Interviewer: The target is a peptidylprolyl isomerase from Emiliania huxleyi: MGKKQPEADPPVRVETTTEGDGKTYPSHGDALTVHYTGRLAKSDEVFDNSRERAPFSFTLGAGTVIRGWELGVASMSLGQRATLSISAEAAYGRKGCDQRGNASGTGFIPPNAALIFDVELLDI

The starting antibody Fv, numbered sequentially along each chain, is: VH: QVQLVESGGGVVQPGRSLRLSCAASGFTFSNFAMHWVRQAPGKGLEWVALILGRSGKQYYSDSVKGRFTISRDNSKNTLYLQLKSLRPDDTAVYYCVGNNPGLNIQTFAHWGQGTLVTVSS VL: DIQMTQSPSSLSASIGDRVTITCRASRHIDDFLNWYQHKPGRAPKLLIYEASTLAAGVPSRFSGSGSGTDFTFTISSLQPEDFATYYCQQSYSTHTAFGGGTKVDIK

Structure prediction before any mutation:
């Protein structure tokens, strides 16, 4: 009797909550502007929330955001809002991340945490 | 190499309207979030409005909301500010401002030289 | 709304002096704090962003520190070209705001 092998988590799963324009998509090198709320998948605890501050911008392909964002946000069109379910390996992995300091959330991501982001693509 | 050049300032009476323009060059205009910032005589800097690059989403300070309209024409590399229902306390130098794409939108990396608006009876 | 209290409002200093300016936010803003230099008849110039990061081409005598609510801007050795008004700015909120400015005059 064989044991069922654990399946590897996909790096990111994108579930649309508000449709985008279906026409304007990010390319490598584009500056993207988003709002997001980030939660730990296990506990549902919010670790960061840009919606309490100005929108966040990053350059796609610059390696300045986690891999789950590089893959997930690149698949979104202008104006789309989606839930990104990101495996720990596509997030902060074994290191985690400690950025405590404001009222937006805990700022703490423990090692090996899968993450859930509610992301809205405001501009490309 | 980034250049921002404002125009359209002048002397106007209270209650009148004015349209400011900002000609942009030396960068891909549609990638930049753009702002207007003003400085009244003897006062500090005051943020007025923001418009996003391609979506054109607009944000206003409480002091101008409902009276001013920020807009852009990406095909002409031009930012605009329509000032309506002008008051004497709108008297200021108005600066065209841009961020660097990929940085915080509210980090004002590029500034024009400004255009003076004087609202007086 | 987030209020920015900047002090002093003015100061006089000699060439070579160390100059320190403070900025306090009415609520916690992490490191979302910028510093600008503004000389009469010229456009403002970004000096420091994210509390401590020097903008490109800005001399190393300029520095910034702090996080949360209390921030400090320092000119380590004042030069003749540094006479200006300096502004802090919170970049935390979409409704961004500047401090009242600090005018630096030669003694």
């Amino acid at each position: 009797m064989g044991k069922k092998q654990p399946e590897a988590d996909p790096p990111v799963r994108v579930e649309t909550t508000t449709e985008g324009d279906g026409k304007t998509y990010p390319s490598h090198g584009d500056a993207l502007t988003v709002h997001y709320t980030g939660r730990l998948a296990k506990s549902d605890e919010v670790f960061d929330n840009s919606r309490e501050r100005a929108p966040f911008s990053f350059t796609l392909g610059a390696g300045t955001v986690i891999r789950g964002w590089e893959l997930g946000v690149a698949s979104m069109s202008l104006g789309q809002r989606a839930t990104l379910s990101i495996s720990a390996e596509a997030a902060y992995g074994r290191k985690g991340c400690d950025q405590r300091g404001n009222a937006s959330g805990t700022g703490f991501i423990p090692p090996n945490a899968a993450l859930i982001f509610d992301v809205e693509l405001l501009d490309i | 190499q980034v250049q921002l050049v404002e125009s359209g300032g002048g002397v106007v009476q209270p209650g009148r309207s004015l349209r400011l323009s900002c000609a942009a060059s030396g960068f891909t205009f549609s990638n930049f979030a753009m702002h207007w910032v003003r400085q009244a005589p003897g006062k500090g800097l005051e943020w007025v409005a923001l418009i996003l690059g391609r979506s054109g989403k607009q944000y206003y300070s409480d002091s101008v909301k409902g009276r001013f309209t920020i807009s852009r024409d990406n095909s002409k590399n031009t930012l605009y500010l329509q000032l309506k229902s002008l008051r004497p306390d709108d008297t200021a130098v108005y600066y065209c401002v841009g961020n660097n794409p990929g940085l915080n939108i509210q980090t004002f990396a590029h500034w024009g030289q400004g255009t003076l608006v004087t609202v007086s009876s | 709304d987030i209020q920015m209290t900047q002090s002093p409002s003015s100061l006089s200093a000699s060439i070579g002096d160390r100059v320190t300016i403070t900025c306090r936010a009415s609520r916690h803003i992490d490191d979302f704090l910028n510093w600008y230099q503004h000389k009469p008849g010229r456009a403002p110039k970004l000096l420091i962003y994210e509390a401590s990061t020097l903008a490109a081409g800005v001399p190393s005598r300029f520095s910034g520190s702090g996080s949360g609510t209390d921030f400090t801007f320092t000119i380590s050795s004042l030069q003749p070209e540094d006479f200006a008004t300096y502004y802090c700015q919170q970049s935390y909120s979409t409704h961004t705001a500047f401090g009242g400015g600090t005018k630096v005059d030669i003694k």

All structures and binding outcomes here are computed, not measured.

Does heavy Phe108→Leu + light Asp30→Gly weaken binding?

Designer: No, predicted binding is stronger, and this becomes the parent sequence. Heavy position 108 makes no lasting target contact either way. Light Gly30 gives up packing against target Asn102, and light His28 loses a hydrogen bond to target Gly101. In exchange, light Asp31 hydrogen-bonds to target Asn102 through backbone and side chain, and heavy Lys57 meets target Leu122. Glycine may let the loop resettle, but neither substitution is tested alone.

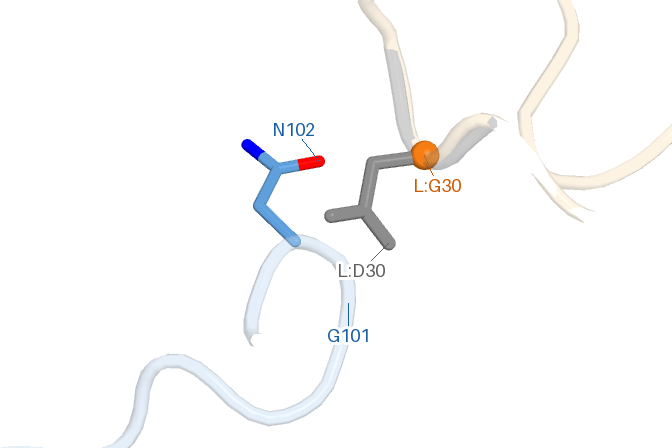
Light Asp30→Gly, with the old residue gray, the new one orange, and target Gly101 and Asn102 blue. Only one of the repeated predictions is pictured each time, with dashes for its possible hydrogen bonds; only those that persist from model to model count as bonds in the text.

Interviewer: How does heavy Ile105→Val + light Asp31→Asn look?

Designer: Poor; modelled binding deteriorates. Valine still rests against target Pro55, and light Tyr92 gains contact with target Glu52, but light Asn31 makes neither hydrogen bond to target Asn102. The neutral amide may be a poorer partner than aspartate, though the effects are mixed together.

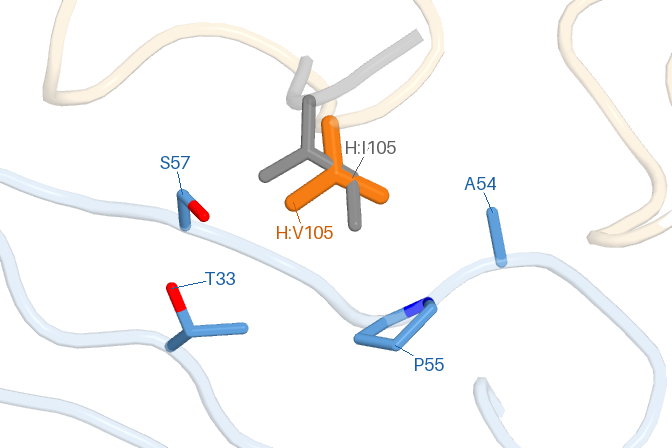
Heavy Ile105→Val beside target Ala54, Pro55 and Ser57.

Interviewer: Tell me whether heavy Ser55→Asn + heavy Leu103→Trp gains or loses affinity.

Designer: It loses a great deal of predicted affinity. Asparagine keeps serine's hydrogen bonds to target Leu122 and Asp123 but leaves target Leu78, while tryptophan's backbone bonds to target Ser57. Heavy Leu52 and Lys57 both come off target Leu122, and heavy Ile105 off target Pro55. The larger residues may displace neighboring hydrophobic packing.

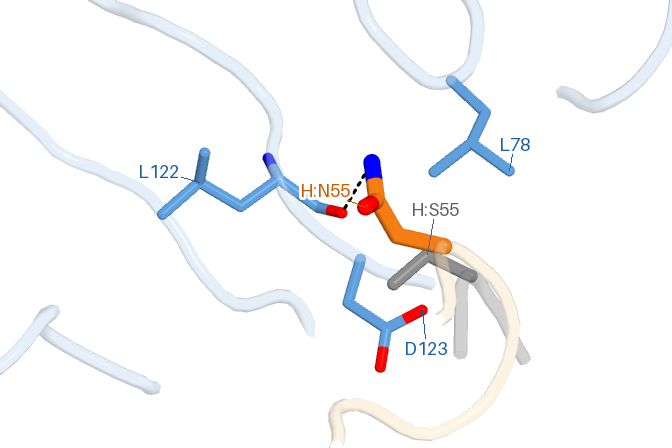
Heavy Ser55→Asn with target Leu78, Leu122 and Asp123.

Interviewer: Does heavy Leu52→Thr + light Thr94→Ile make a weaker binder?

Designer: Yes, much weaker in the prediction. Heavy Leu52 lies against target Leu122 and Asp123, whereas the shorter, more polar threonine reaches only Asp123. Light Ile94, like threonine, just grazes the target. Heavy Lys57 also leaves target Leu122, and light Asp31 releases target Asn102. Uncovering Leu122 plausibly contributes.

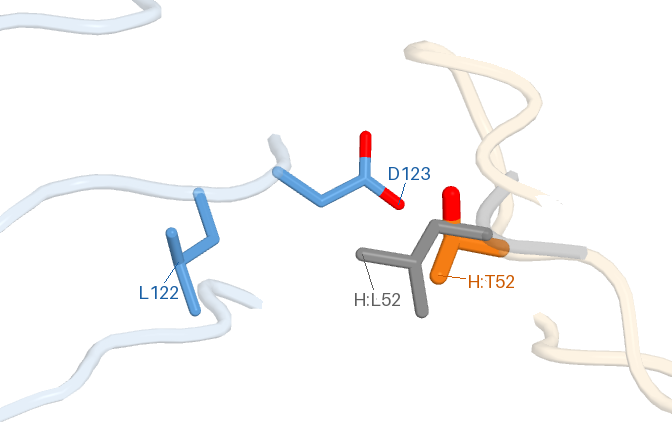
Heavy Leu52→Thr beside target Leu122 and Asp123.

Interviewer: How does heavy Ile105→Val look alone?

Designer: Poor; computed binding falls, so the earlier pair's loss need not come from light Asn31. Valine, one carbon smaller, still meets target Pro55, while light Asp31 loses its side-chain bond to target Asn102. The local contacts don't explain the decline.

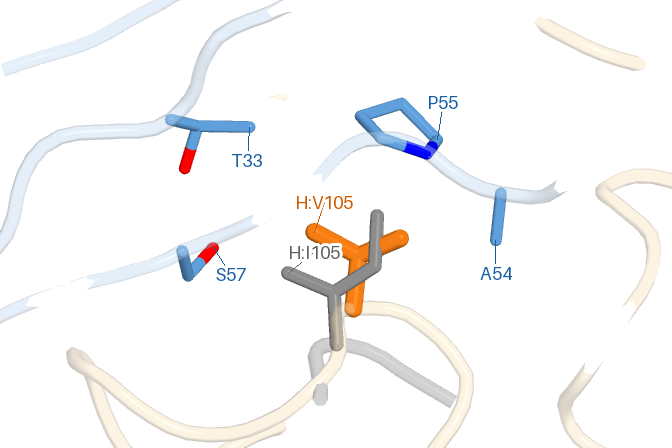
Heavy Ile105→Val with target Thr33, Pro55 and Ser57.

Interviewer: Does heavy Arg54→Tyr gain or lose affinity?

Designer: It loses predicted affinity. The backbone hydrogen bond to target Asp123 survives, and tyrosine adds packing against target Thr24 and Leu78. However, heavy Leu52 and Lys57 lose target Leu122, suggesting that accommodating the ring costs more than it earns.

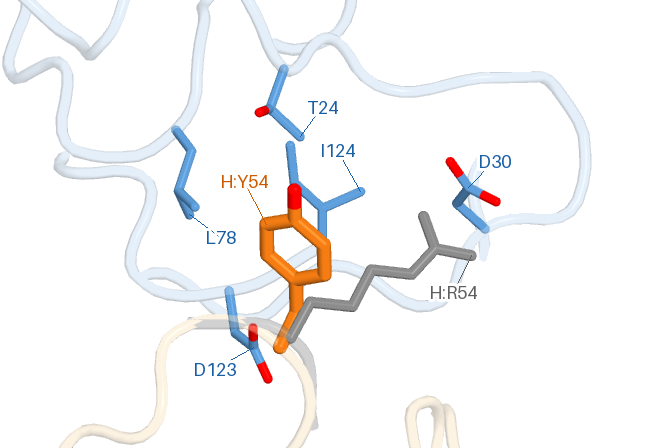
Heavy Arg54→Tyr among target Thr24, Leu78 and Asp123.

Interviewer: Does heavy Tyr59→Arg weaken binding?

Designer: Yes, modelled binding is weaker. Tyrosine only brushes target Pro55 and Leu122, and arginine holds no stable contact. Despite new packing elsewhere, heavy Ser55 leaves target Leu78, heavy Lys57 leaves target Leu122, and light Asp31 loses its backbone bond to target Asn102. The ring may help position its neighbors.

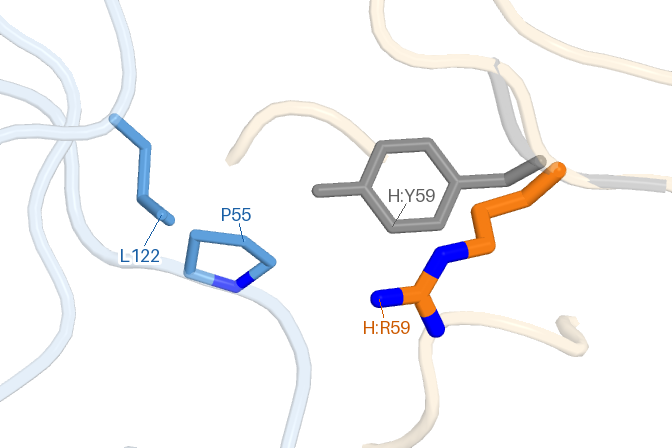
Heavy Tyr59→Arg near target Pro55 and Leu122.

Interviewer: How does heavy Gly102→Arg + light Ser93→Thr look?

Designer: Unfavorable; predicted binding declines. Glycine, in heavy CDR3, skims target Ala31, Ser57, Phe58 and Thr59, while arginine skims only Thr59. Light position 93 stays marginal, and light Asp31 loses its side-chain bond to target Asn102. Arginine may fit poorly against those strands, but this trial doesn't isolate it.

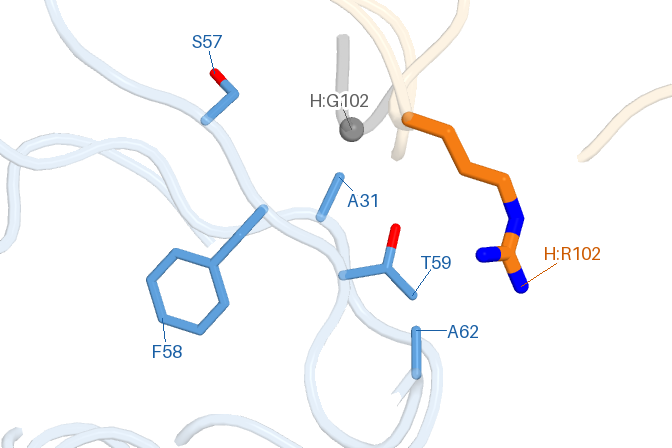
Heavy Gly102→Arg with target Ala31, Ser57, Phe58 and Thr59.

Interviewer: Tell me whether heavy Leu52→Pro + light Gly30→Asp gains or loses affinity.

Designer: Predicted affinity drops sharply. No reliable bound arrangement emerges, so there are no new contacts to read. Proline could distort heavy CDR2 where leucine meets target Leu122 and Asp123, and restoring light Asp30 may add to the cost.

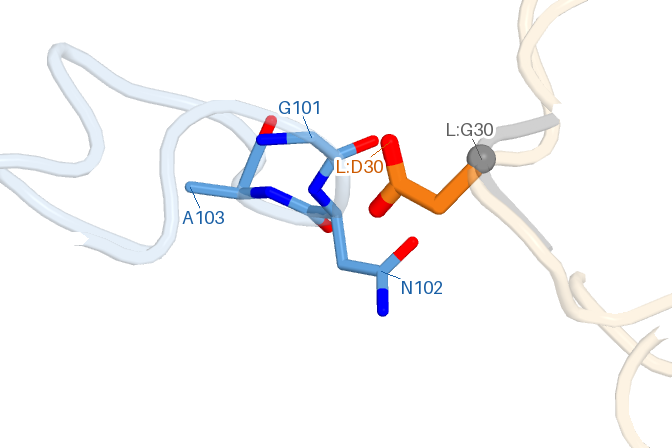
Light Gly30→Asp, overlaid on the parent's pose, near target Gly101, Asn102 and Ala103.

Interviewer: Does heavy Lys57→Ile make a weaker binder?

Designer: No, a stronger one by prediction, and it becomes the parent sequence. Both residues lie against target Leu122, and no other contact changes. A branched, uncharged side chain probably suits that leucine better than flexible, charged lysine.

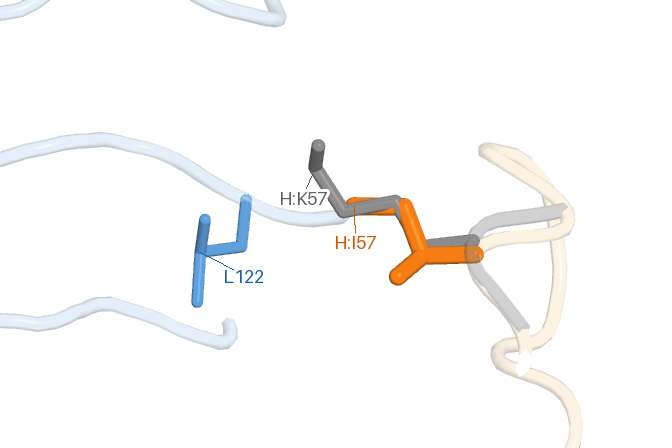
Heavy Lys57→Ile beside target Leu122.

Interviewer: How does heavy Asn99→Thr + light Thr94→Leu look?

Designer: Promising: computed binding improves, and both substitutions join the parent sequence. Heavy position 99 has no persistent target contact before or after. Light position 94 goes from glancing contact to a backbone-to-backbone hydrogen bond with target Arg53, although heavy Ile105 leaves target Pro55. Leucine may seat light CDR3 better, but the credit can't be divided.

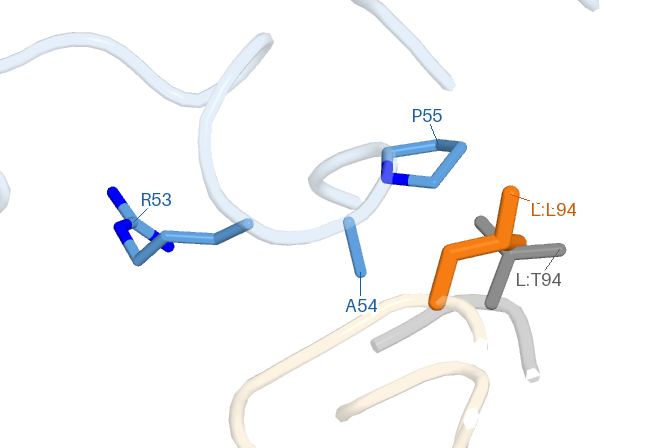
Light Thr94→Leu with target Arg53, Ala54 and Pro55.

Interviewer: Does light Leu94→Met gain or lose affinity?

Designer: It loses modelled affinity. Methionine settles against target Ala54 and Pro55, with some added packing elsewhere, but the backbone bond to target Arg53 disappears, as does heavy Ser55's packing against target Asp123. Threonine and isoleucine also lack the Arg53 bond, so leucine's shape may help align the backbone.

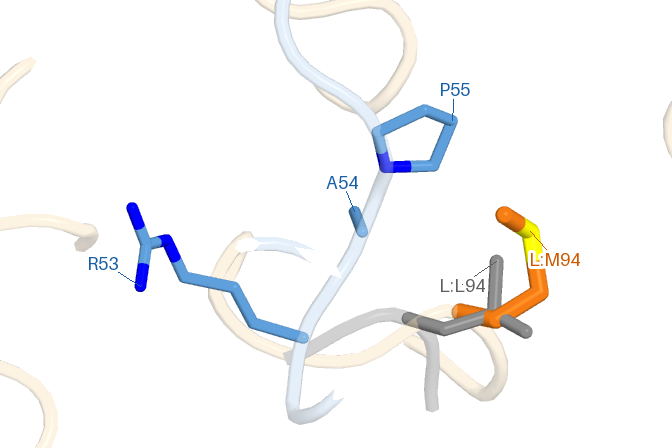
Light Leu94→Met beside target Arg53, Ala54 and Pro55.

Interviewer: Does heavy Tyr59→His + light Tyr92→Ala weaken binding?

Designer: Yes, predicted binding is far weaker, with no trustworthy placement on the target. Alanine removes the light-chain tyrosine that rests against target Arg53, and histidine alters a position bordering target Pro55 and Leu122. Either could be responsible.

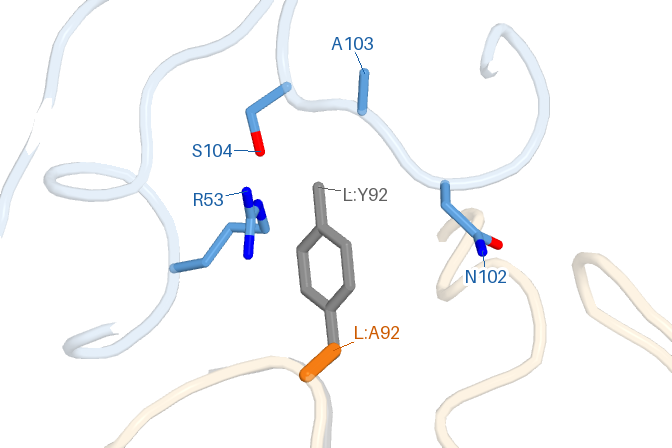
Light Tyr92→Ala, overlaid on the parent's pose, with target Arg53, Asn102 and Ser104.

Interviewer: How does heavy Leu52→Ala + light Asp31→Pro look?

Designer: Very poor; expected binding falls steeply, and the complex is too uncertain to interpret. Alanine probably cannot cover target Leu122 as leucine does. Proline has neither aspartate's carboxylate nor a backbone NH, which likely disrupts bonding to target Asn102.

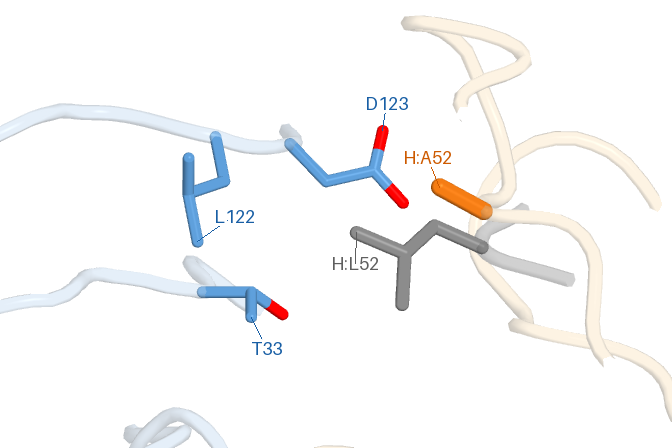
Heavy Leu52→Ala near target Thr33, Leu122 and Asp123.

Interviewer: Which design is best overall?

Designer: The one carrying heavy Lys57→Ile + Asn99→Thr + Phe108→Leu and light Asp30→Gly + Thr94→Leu. It is predicted to bind far better than the start, with a confidently modelled interface: VH: QVQLVESGGGVVQPGRSLRLSCAASGFTFSNFAMHWVRQAPGKGLEWVALILGRSGIQYYSDSVKGRFTISRDNSKNTLYLQLKSLRPDDTAVYYCVGTNPGLNIQTLAHWGQGTLVTVSS VL: DIQMTQSPSSLSASIGDRVTITCRASRHIGDFLNWYQHKPGRAPKLLIYEASTLAAGVPSRFSGSGSGTDFTFTISSLQPEDFATYYCQQSYSLHTAFGGGTKVDIK

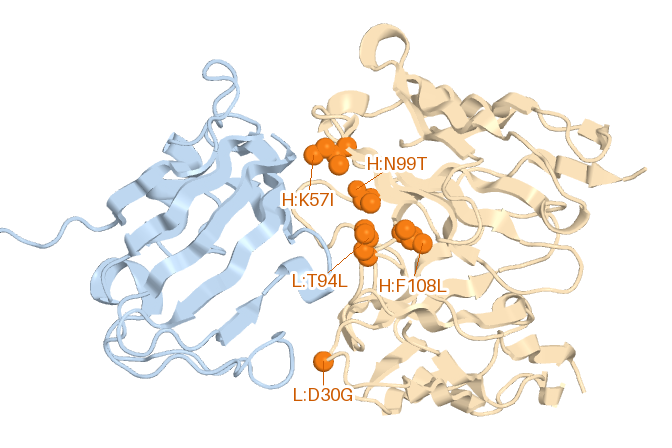
The final complex, with the target pale blue, the binder pale orange and side chains that differ from the start as orange spheres.

Interviewer: What does this target want from a binder?

Designer: The predictions favor aliphatic side chains, heavy Leu52 and Ile57, against target Leu122. Beside them, the backbones of heavy Gly53, Arg54 and Ser55 hydrogen-bond to target Asp123, and the serine's small hydroxyl bonds to target Leu122's backbone.

On the light chain, they favor flexible Gly30 bonding to target Gly101's backbone, with acidic Asp31 and aromatic Phe32 at target Asn102. Target Arg53 takes aromatic packing from light Tyr92 and a backbone bond from light Leu94.

They disfavor valine at heavy 105, tyrosine at heavy 54, arginine at heavy 59 and methionine at light 94. Every replacement of heavy Leu52 fares far worse, though always alongside another substitution. Above all, they argue against adding contacts at the expense of packing around target Leu122 or the hydrogen bonds to target Asn102 and Arg53.